Student: The target is a bacterial leucine-rich repeat domain-containing protein. Its site is a patch of loops and an adjoining strand, with charged and aromatic side chains.

Target sequence: MSDGAVPNIEQLVEKNVDGGGSLDLENRELGDEGVAQLSGLEKISQITTLILGDNEISDKGVAALCESPYVSQIRVLNLKSNKITAEGARLIAQSKNWSNLDQLVLKFNEIGEEGAKHLAKSVTLTNITTLDLFRNHIGAEGARAIKTSPQFKKLSRVRLD

The starting minibinder, 93 residues long: SVEKETPAEVLDDIKQYLMEIVSAKTAEERKTYEKSLQKYLKEQEPVNITEGRPKLYAEKAKDFLKQLKDAKTPAEVKKISDEIKKVIYEMDQ

Predicted starting complex, target first:
């Protein structure tokens, strides 16, 4: 993998999609620009599992995913170990792209208490069964917001700080 | 209480803690991350770190924590950090 260069996204997708609709792009140095390019590829409309951990994705890259017309069928979204803050959490919480999401993995980000509260208020994340917010510094009030949210009717596995 | 986790999830958590340590911008930040990893390992060992790759890399992580605690110069810390980066790469294979 080339240091400091955004990889050819279309080739990377082709090499890493499996027959079950899983695309694993963990640790590919994508950054916000790489995620923006990925978000614009019609080919990802066949993906149900998208793994983007360890890619230095900030809230800007999250915005690109949240605005993409090609990701609404994703059921598993893994954004672990990026640079996502409360603003990225707000964008995820408000986007209609994630209304079918089953699992949201955000461990090892920078979401904070306010980000947890944004997620807890989401009217679109109502189908998730798994929410992983481990090591996001959400604090007691963030944890309380998640645990008592009336929006998370199906949540059965949750990891908090 | 500590829930049962898969070996893959435990390995990934250990890797992420090591990445925090090598990416720390100050010695104070790094020492905070070291304490967090030490606490994680202590809590997970009785439940989720009993054998196999999780145990192997937990032992390597504990050895790195000891080396970092004993390090007296920035050059020593950098050498240890470089070794940690090699282990992180190995864990990705």
């Amino acid at each position: 993998m080339s240091d400091g260069a955004v990889p050819n996204i279309e080739q990377l997708v082709e090499k890493n999609v499996d027959g079950g609709g899983s695309l694993d792009l963990e640790n590919r140095e994508l950054g916000d620009e790489g995620v923006a390019q990925l978000s614009g590829l019609e080919k990802i409309s066949q993906i149900t599992t998208l793994i983007l951990g360890d890619n230095e994705i900030s809230d800007k890259g999250v915005a690109a995913l949240c605005e993409s017309p090609y990701v609404s069928q994703i059921r598993v979204l893994n954004l672990k170990s990026n640079k996502i803050t409360a603003e990225g959490a707000r964008l995820i919480a408000q986007s209609k792209n994630w209304s079918n999401l089953d699992q949201l993995v955000l461990k090892f980000n920078e979401i904070g208490e306010e980000g947890a509260k944004h997620l807890a208020k989401s009217v679109t994340l109502t189908n998730i069964t798994t929410l992983d917010l481990f090591r996001n510094h959400i604090g007691a009030e963030g944890a309380r917001a998640i645990k008592t949210s009336p929006q998370f009717k199906k949540l059965s596995r949750v990891r908090l700080d | 209480s500590v829930e049962k986790e898969t070996p893959a999830e435990v390995l990934d958590d250990i890797k992420q803690y090591l990445m925090e340590i090598v990416s720390a911008k100050t010695a104070e930040e790094r020492k905070t991350y070291e304490k967090s990893l030490q606490k994680y390992l202590k809590e997970q060992e009785p439940v989720n770190i009993t054998e196999g790759r999780p145990k192997l890399y937990a032992e390597k992580a504990k050895d790195f924590l000891k080396q970092l605690k004993d390090a007296k110069t920035p050059a020593e810390v950098k050498k240890i950090s470089d070794e940690i980066k090699k282990v992180i790469y190995e864990m990705d294979q």

How should I read the comparisons?

Tutor: Every structure and binding effect here is computed, not measured. Each mutant is compared with the template, meaning the best design so far.

Student: In the binder's first helix, D12 forms salt bridges with target K80 and K107 and rests against K80, but it also lies near the target's like-charged E26. What does D12W do?

Tutor: Predicted binding is far weaker, and the model cannot place the binder with confidence. The lost salt bridges probably outweigh any relief from repulsion.

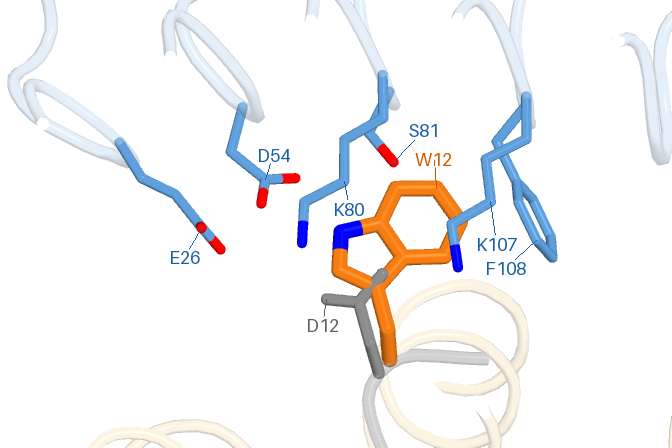
D12W laid onto the template's pose, with the old side chain gray, the new one orange and target residues, including E26, K80 and K107, blue. Dashes in these pictures mark polar contacts in a single prediction; a bond that most other predictions lack is treated as absent in the text.

Student: Along the same helix, E20 lies against target F108 and pairs with target R135. What about E20Q?

Tutor: Predicted affinity is about the same, so the template stays. Glutamine loses the salt bridge but keeps the F108 contact, suggesting that the charge is dispensable here.

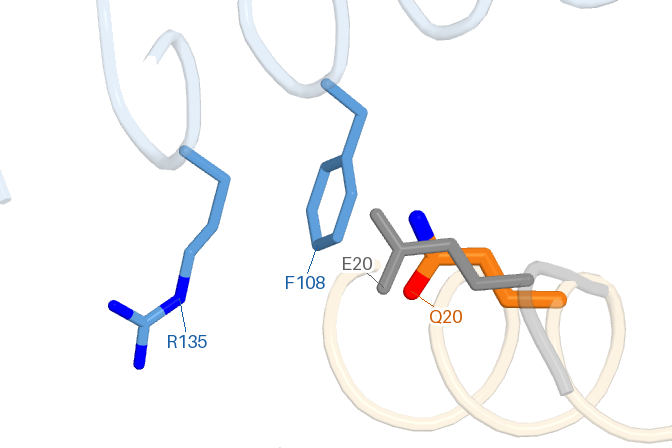
E20Q beside target F108 and R135.

Student: And E20Y, putting a ring where glutamate meets those two target residues?

Tutor: That is expected to reduce affinity sharply, and no reliable pose emerges. Tyrosine may be too bulky for a space that suits a slender side chain.

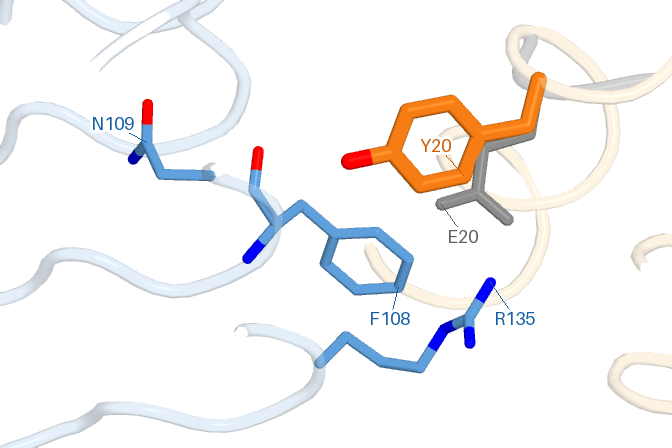
E20Y laid onto the template's pose, with target F108, N109 and R135.

Student: How does E20V fare at that same spot by target F108 and R135?

Tutor: It is much less likely to bind, by the model, and its placement is uncertain. Valine is short and branches near the backbone, so it may both miss F108 and suit the helix poorly.

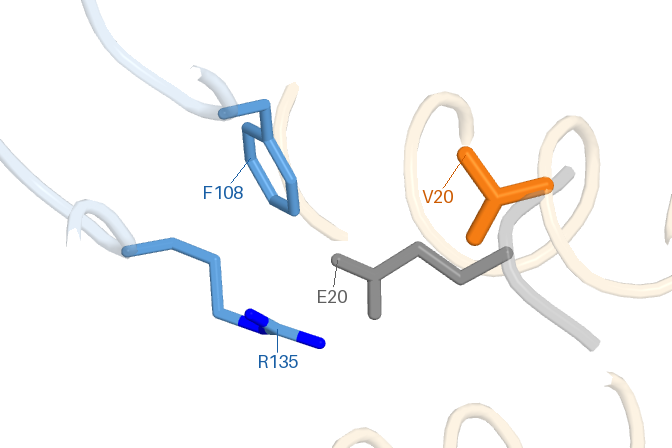
E20V with target F108 and R135.

Student: Binder E5, in the loop before the first helix, makes salt bridges with target R157 and R159. What follows from E5L?

Tutor: A predicted gain, and this mutant becomes the template. L5 gives up both bridges and nestles against R159. Arginine has a hydrocarbon stretch beneath its charged tip, which plausibly offers leucine a packing surface.

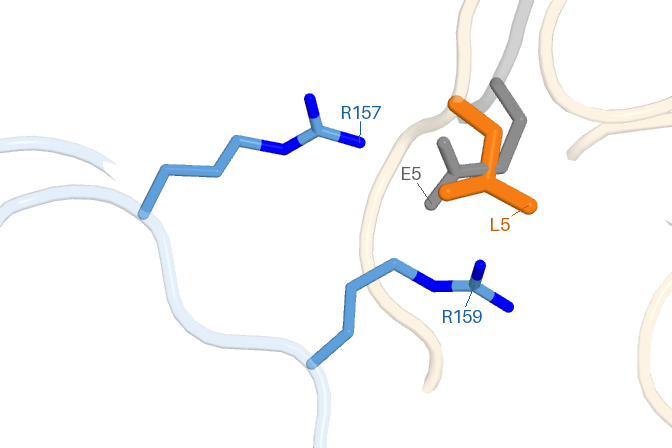
E5L near target R157 and R159.

Student: Back in the first helix, D13 pairs with target K107 and R159. What happens with D13E?

Tutor: Predicted binding is much weaker, with no dependable pose. The charge is unchanged, so I suspect the extra methylene group puts the carboxylate out of position.

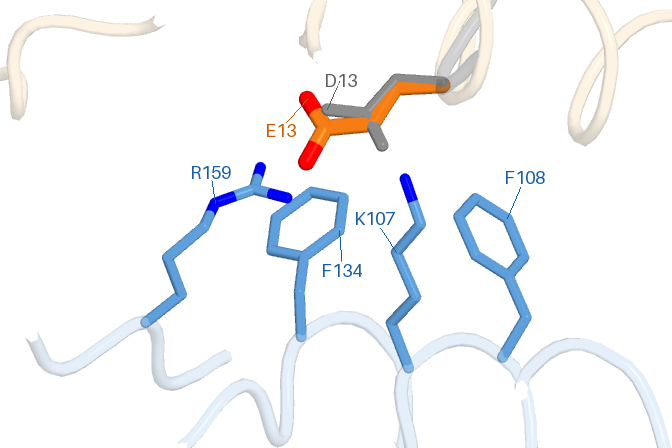
D13E laid onto the template's pose, among target K107, F108, F134 and R159.

Student: The template's L5 leans on target R159. What does L5W bring?

Tutor: A large predicted loss, and the model settles on no convincing complex. Being hydrophobic is apparently not enough, and tryptophan may be too large for this spot.

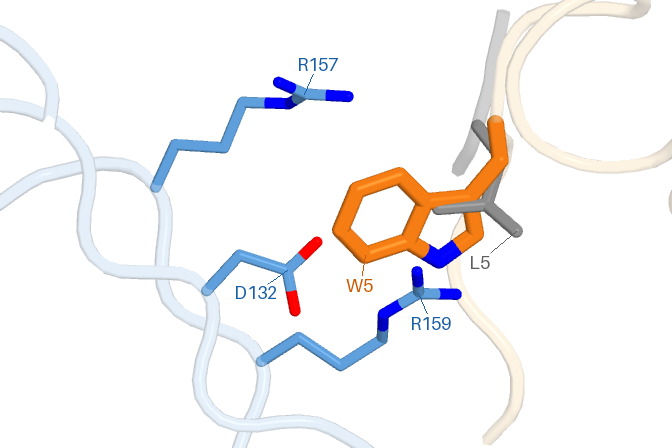
L5W with target D132, R157 and R159.

Student: D12L again replaces the aspartate that bridges to target K80 and K107. How does leucine do?

Tutor: It is expected to reduce affinity greatly, leaving no trustworthy pose. Since leucine and tryptophan differ so much in size, the missing negative charge is the likelier shared cause.

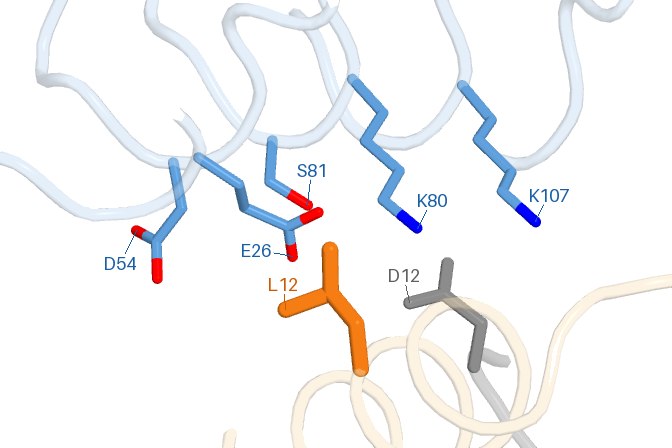
D12L amid target residues including E26, K80 and K107.

Student: I88, in the binder's fourth helix, has no lasting contact with the target. Does I88L matter?

Tutor: Predicted binding is essentially unchanged, and the edit is not kept. Leucine makes no stable contact either, which fits a conservative swap outside the interface.

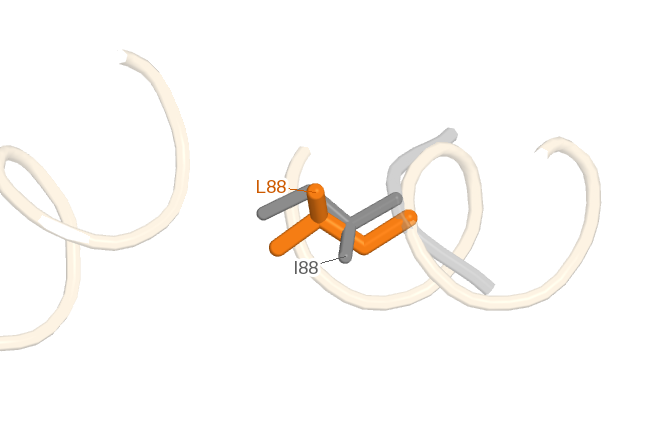
I88L, with no target residue near enough to draw.

Student: Y40, in the binder's second helix, sits against target F134. What about Y40M?

Tutor: By the model, this mutant is far less likely to bind, and it cannot be positioned reliably. Flexible methionine probably cannot replace the broad, rigid ring that tyrosine presents to F134.

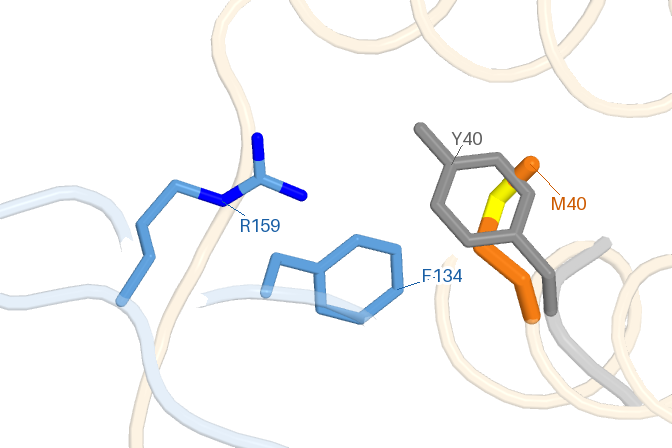
Y40M near target F134 and R159.

Student: R53, in the binder's third helix, makes no consistent target contact. And R53K?

Tutor: There is no appreciable predicted change, so R53 stays. Lysine keeps the charge and likewise leaves the target alone.

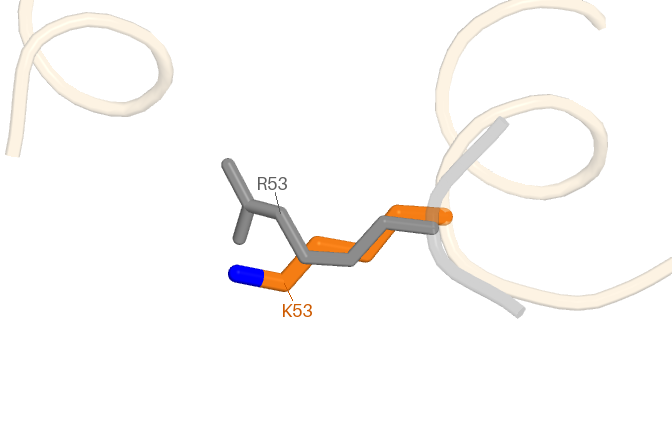
R53K, with no target residue within drawing range.

Student: Returning to binder E20 and its contacts with target F108 and R135, what does E20S do?

Tutor: Predicted binding is weaker. Serine holds on to neither partner, presumably because it is too short. Across the four replacements, a long, slim side chain seems to matter more than charge, though the contacts do not explain why serine costs less than valine.

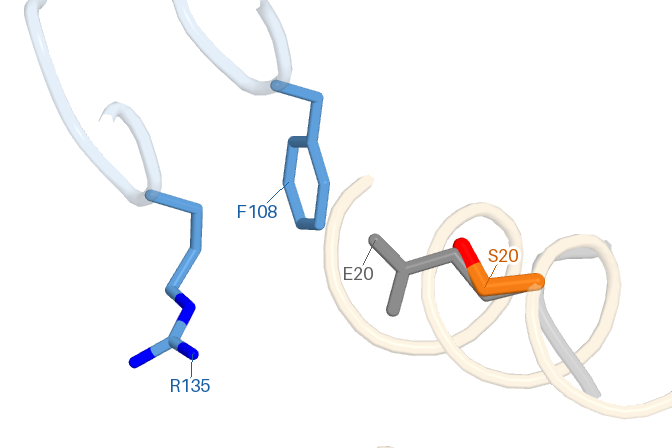
E20S beside target F108 and R135.

Student: S23, farther along the binder's first helix, has no regular partner on the target. What comes of S23R?

Tutor: It is expected to enhance affinity, and it joins E5L in the template. R23 forms a salt bridge with target D54, probably because arginine brings both the reach and the charge that serine lacks.

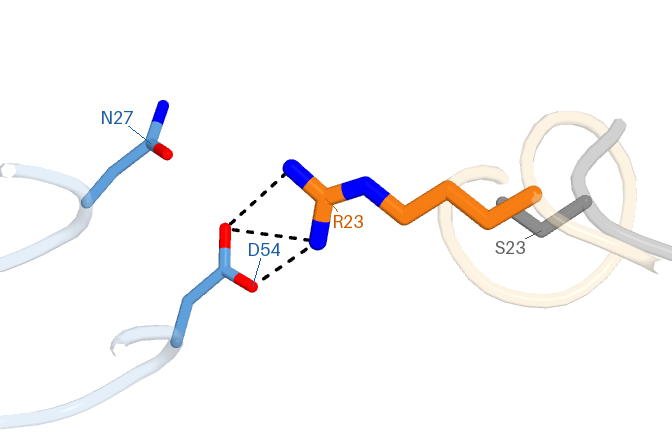
S23R with target N27 and D54.

Student: In this template, S36 on the second helix hydrogen-bonds to target R135. How does S36E compare?

Tutor: Predicted binding is stronger, so this edit is carried forward too. E36 makes a salt bridge with R135 and a hydrogen bond to target H137, and a longer, acidic side chain seems well matched to that pair. Elsewhere, binder K15 no longer sits close to the target's like-charged K80, which may also help.

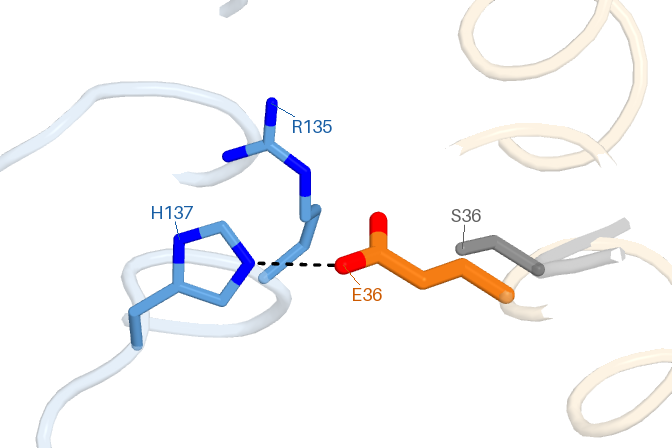
S36E with target R135 and H137.

Student: E3, in the template's opening loop, has a salt bridge with target R157. What does E3D change?

Tutor: Predicted affinity holds about level, and the template keeps E3. The shorter aspartate loses the bridge and only grazes target V158, so that bridge may contribute little.

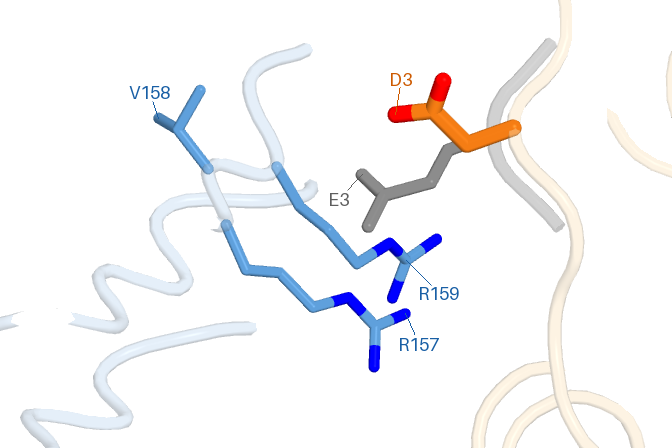
E3D near target R157, V158 and R159.

Student: And E3I, which takes the charge out of that pairing with target R157?

Tutor: It is about as likely to bind, by the model, and is not adopted. I3 rests against target R159, while binder D12 loses its packing with target K80. These shifts may cancel, or each may simply be minor.

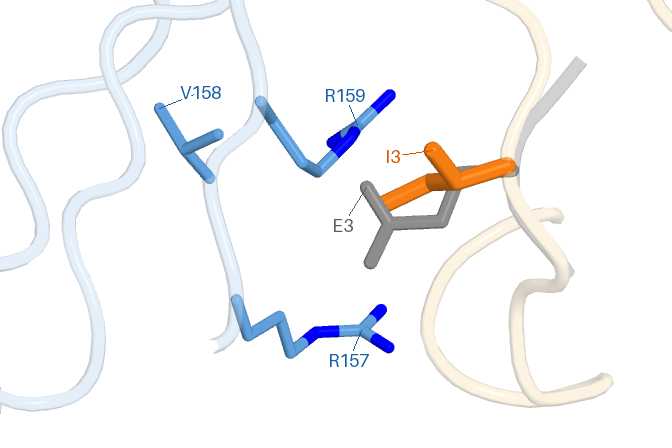
E3I alongside target R157, V158 and R159.

Student: Binder D13 now touches target F108 as well as bridging to target K107 and R159. What is the result of D13L?

Tutor: A steep predicted loss, with no credible bound arrangement. Leucine cannot form either salt bridge. Taken with D13E, this suggests that the position needs both negative charge and short reach.

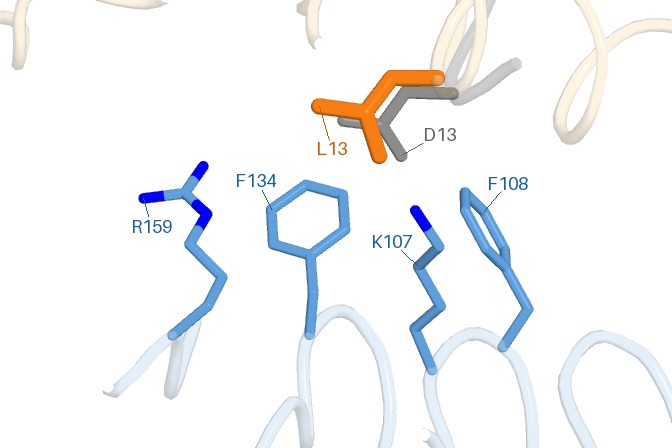
D13L among target K107, F108, F134 and R159.

Student: What about E3V, again replacing the loop glutamate that pairs with target R157?

Tutor: Neither a gain nor a loss is predicted, so the template stands. V3 just brushes target R157 and V158, and binder K4 picks up a backbone hydrogen bond to R157. This end of the loop seems able to adapt to different side chains.

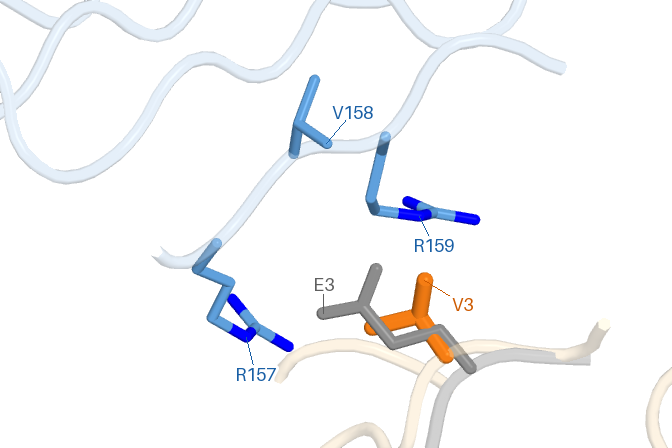
E3V next to target R157, V158 and R159.

Student: Which design comes out best overall?

Tutor: The one carrying E5L/S23R/S36E. Its predicted binding is far stronger than the starting design's, and its interface is modelled with confidence.

Its sequence: SVEKLTPAEVLDDIKQYLMEIVRAKTAEERKTYEKELQKYLKEQEPVNITEGRPKLYAEKAKDFLKQLKDAKTPAEVKKISDEIKKVIYEMDQ

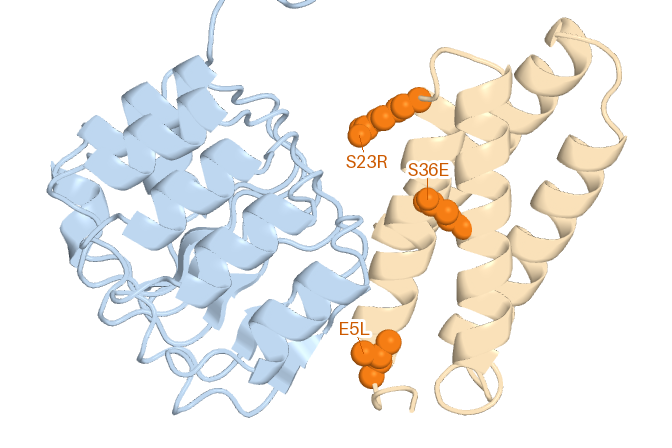
The whole final complex, with the target pale blue, the binder pale orange and the side chains of E5L/S23R/S36E as orange spheres.

Student: So what does this target want from a binder?

Tutor: The predictions favor acids facing its basic residues: binder D12 at target K80 and K107, and the short binder D13 at target K107 and R159. They also favor covering the target's F108 and F134, with a long, slim glutamate or glutamine at binder position 20 and tyrosine at 40. Binder Q16 and Y17 pack there too, though no mutant tests them.

Around that core, predicted affinity benefits from leucine at 5 against target R159, arginine at 23 reaching target D54, and glutamate at 36 meeting target R135 and H137. Binder position 3 is tolerant, and the conservative swaps at 53 and 88 make little computed difference. The predictions argue against hydrophobic replacements at 12 or 13, a longer acid at 13, tryptophan at 5, methionine at 40, and a bulky or short side chain at 20.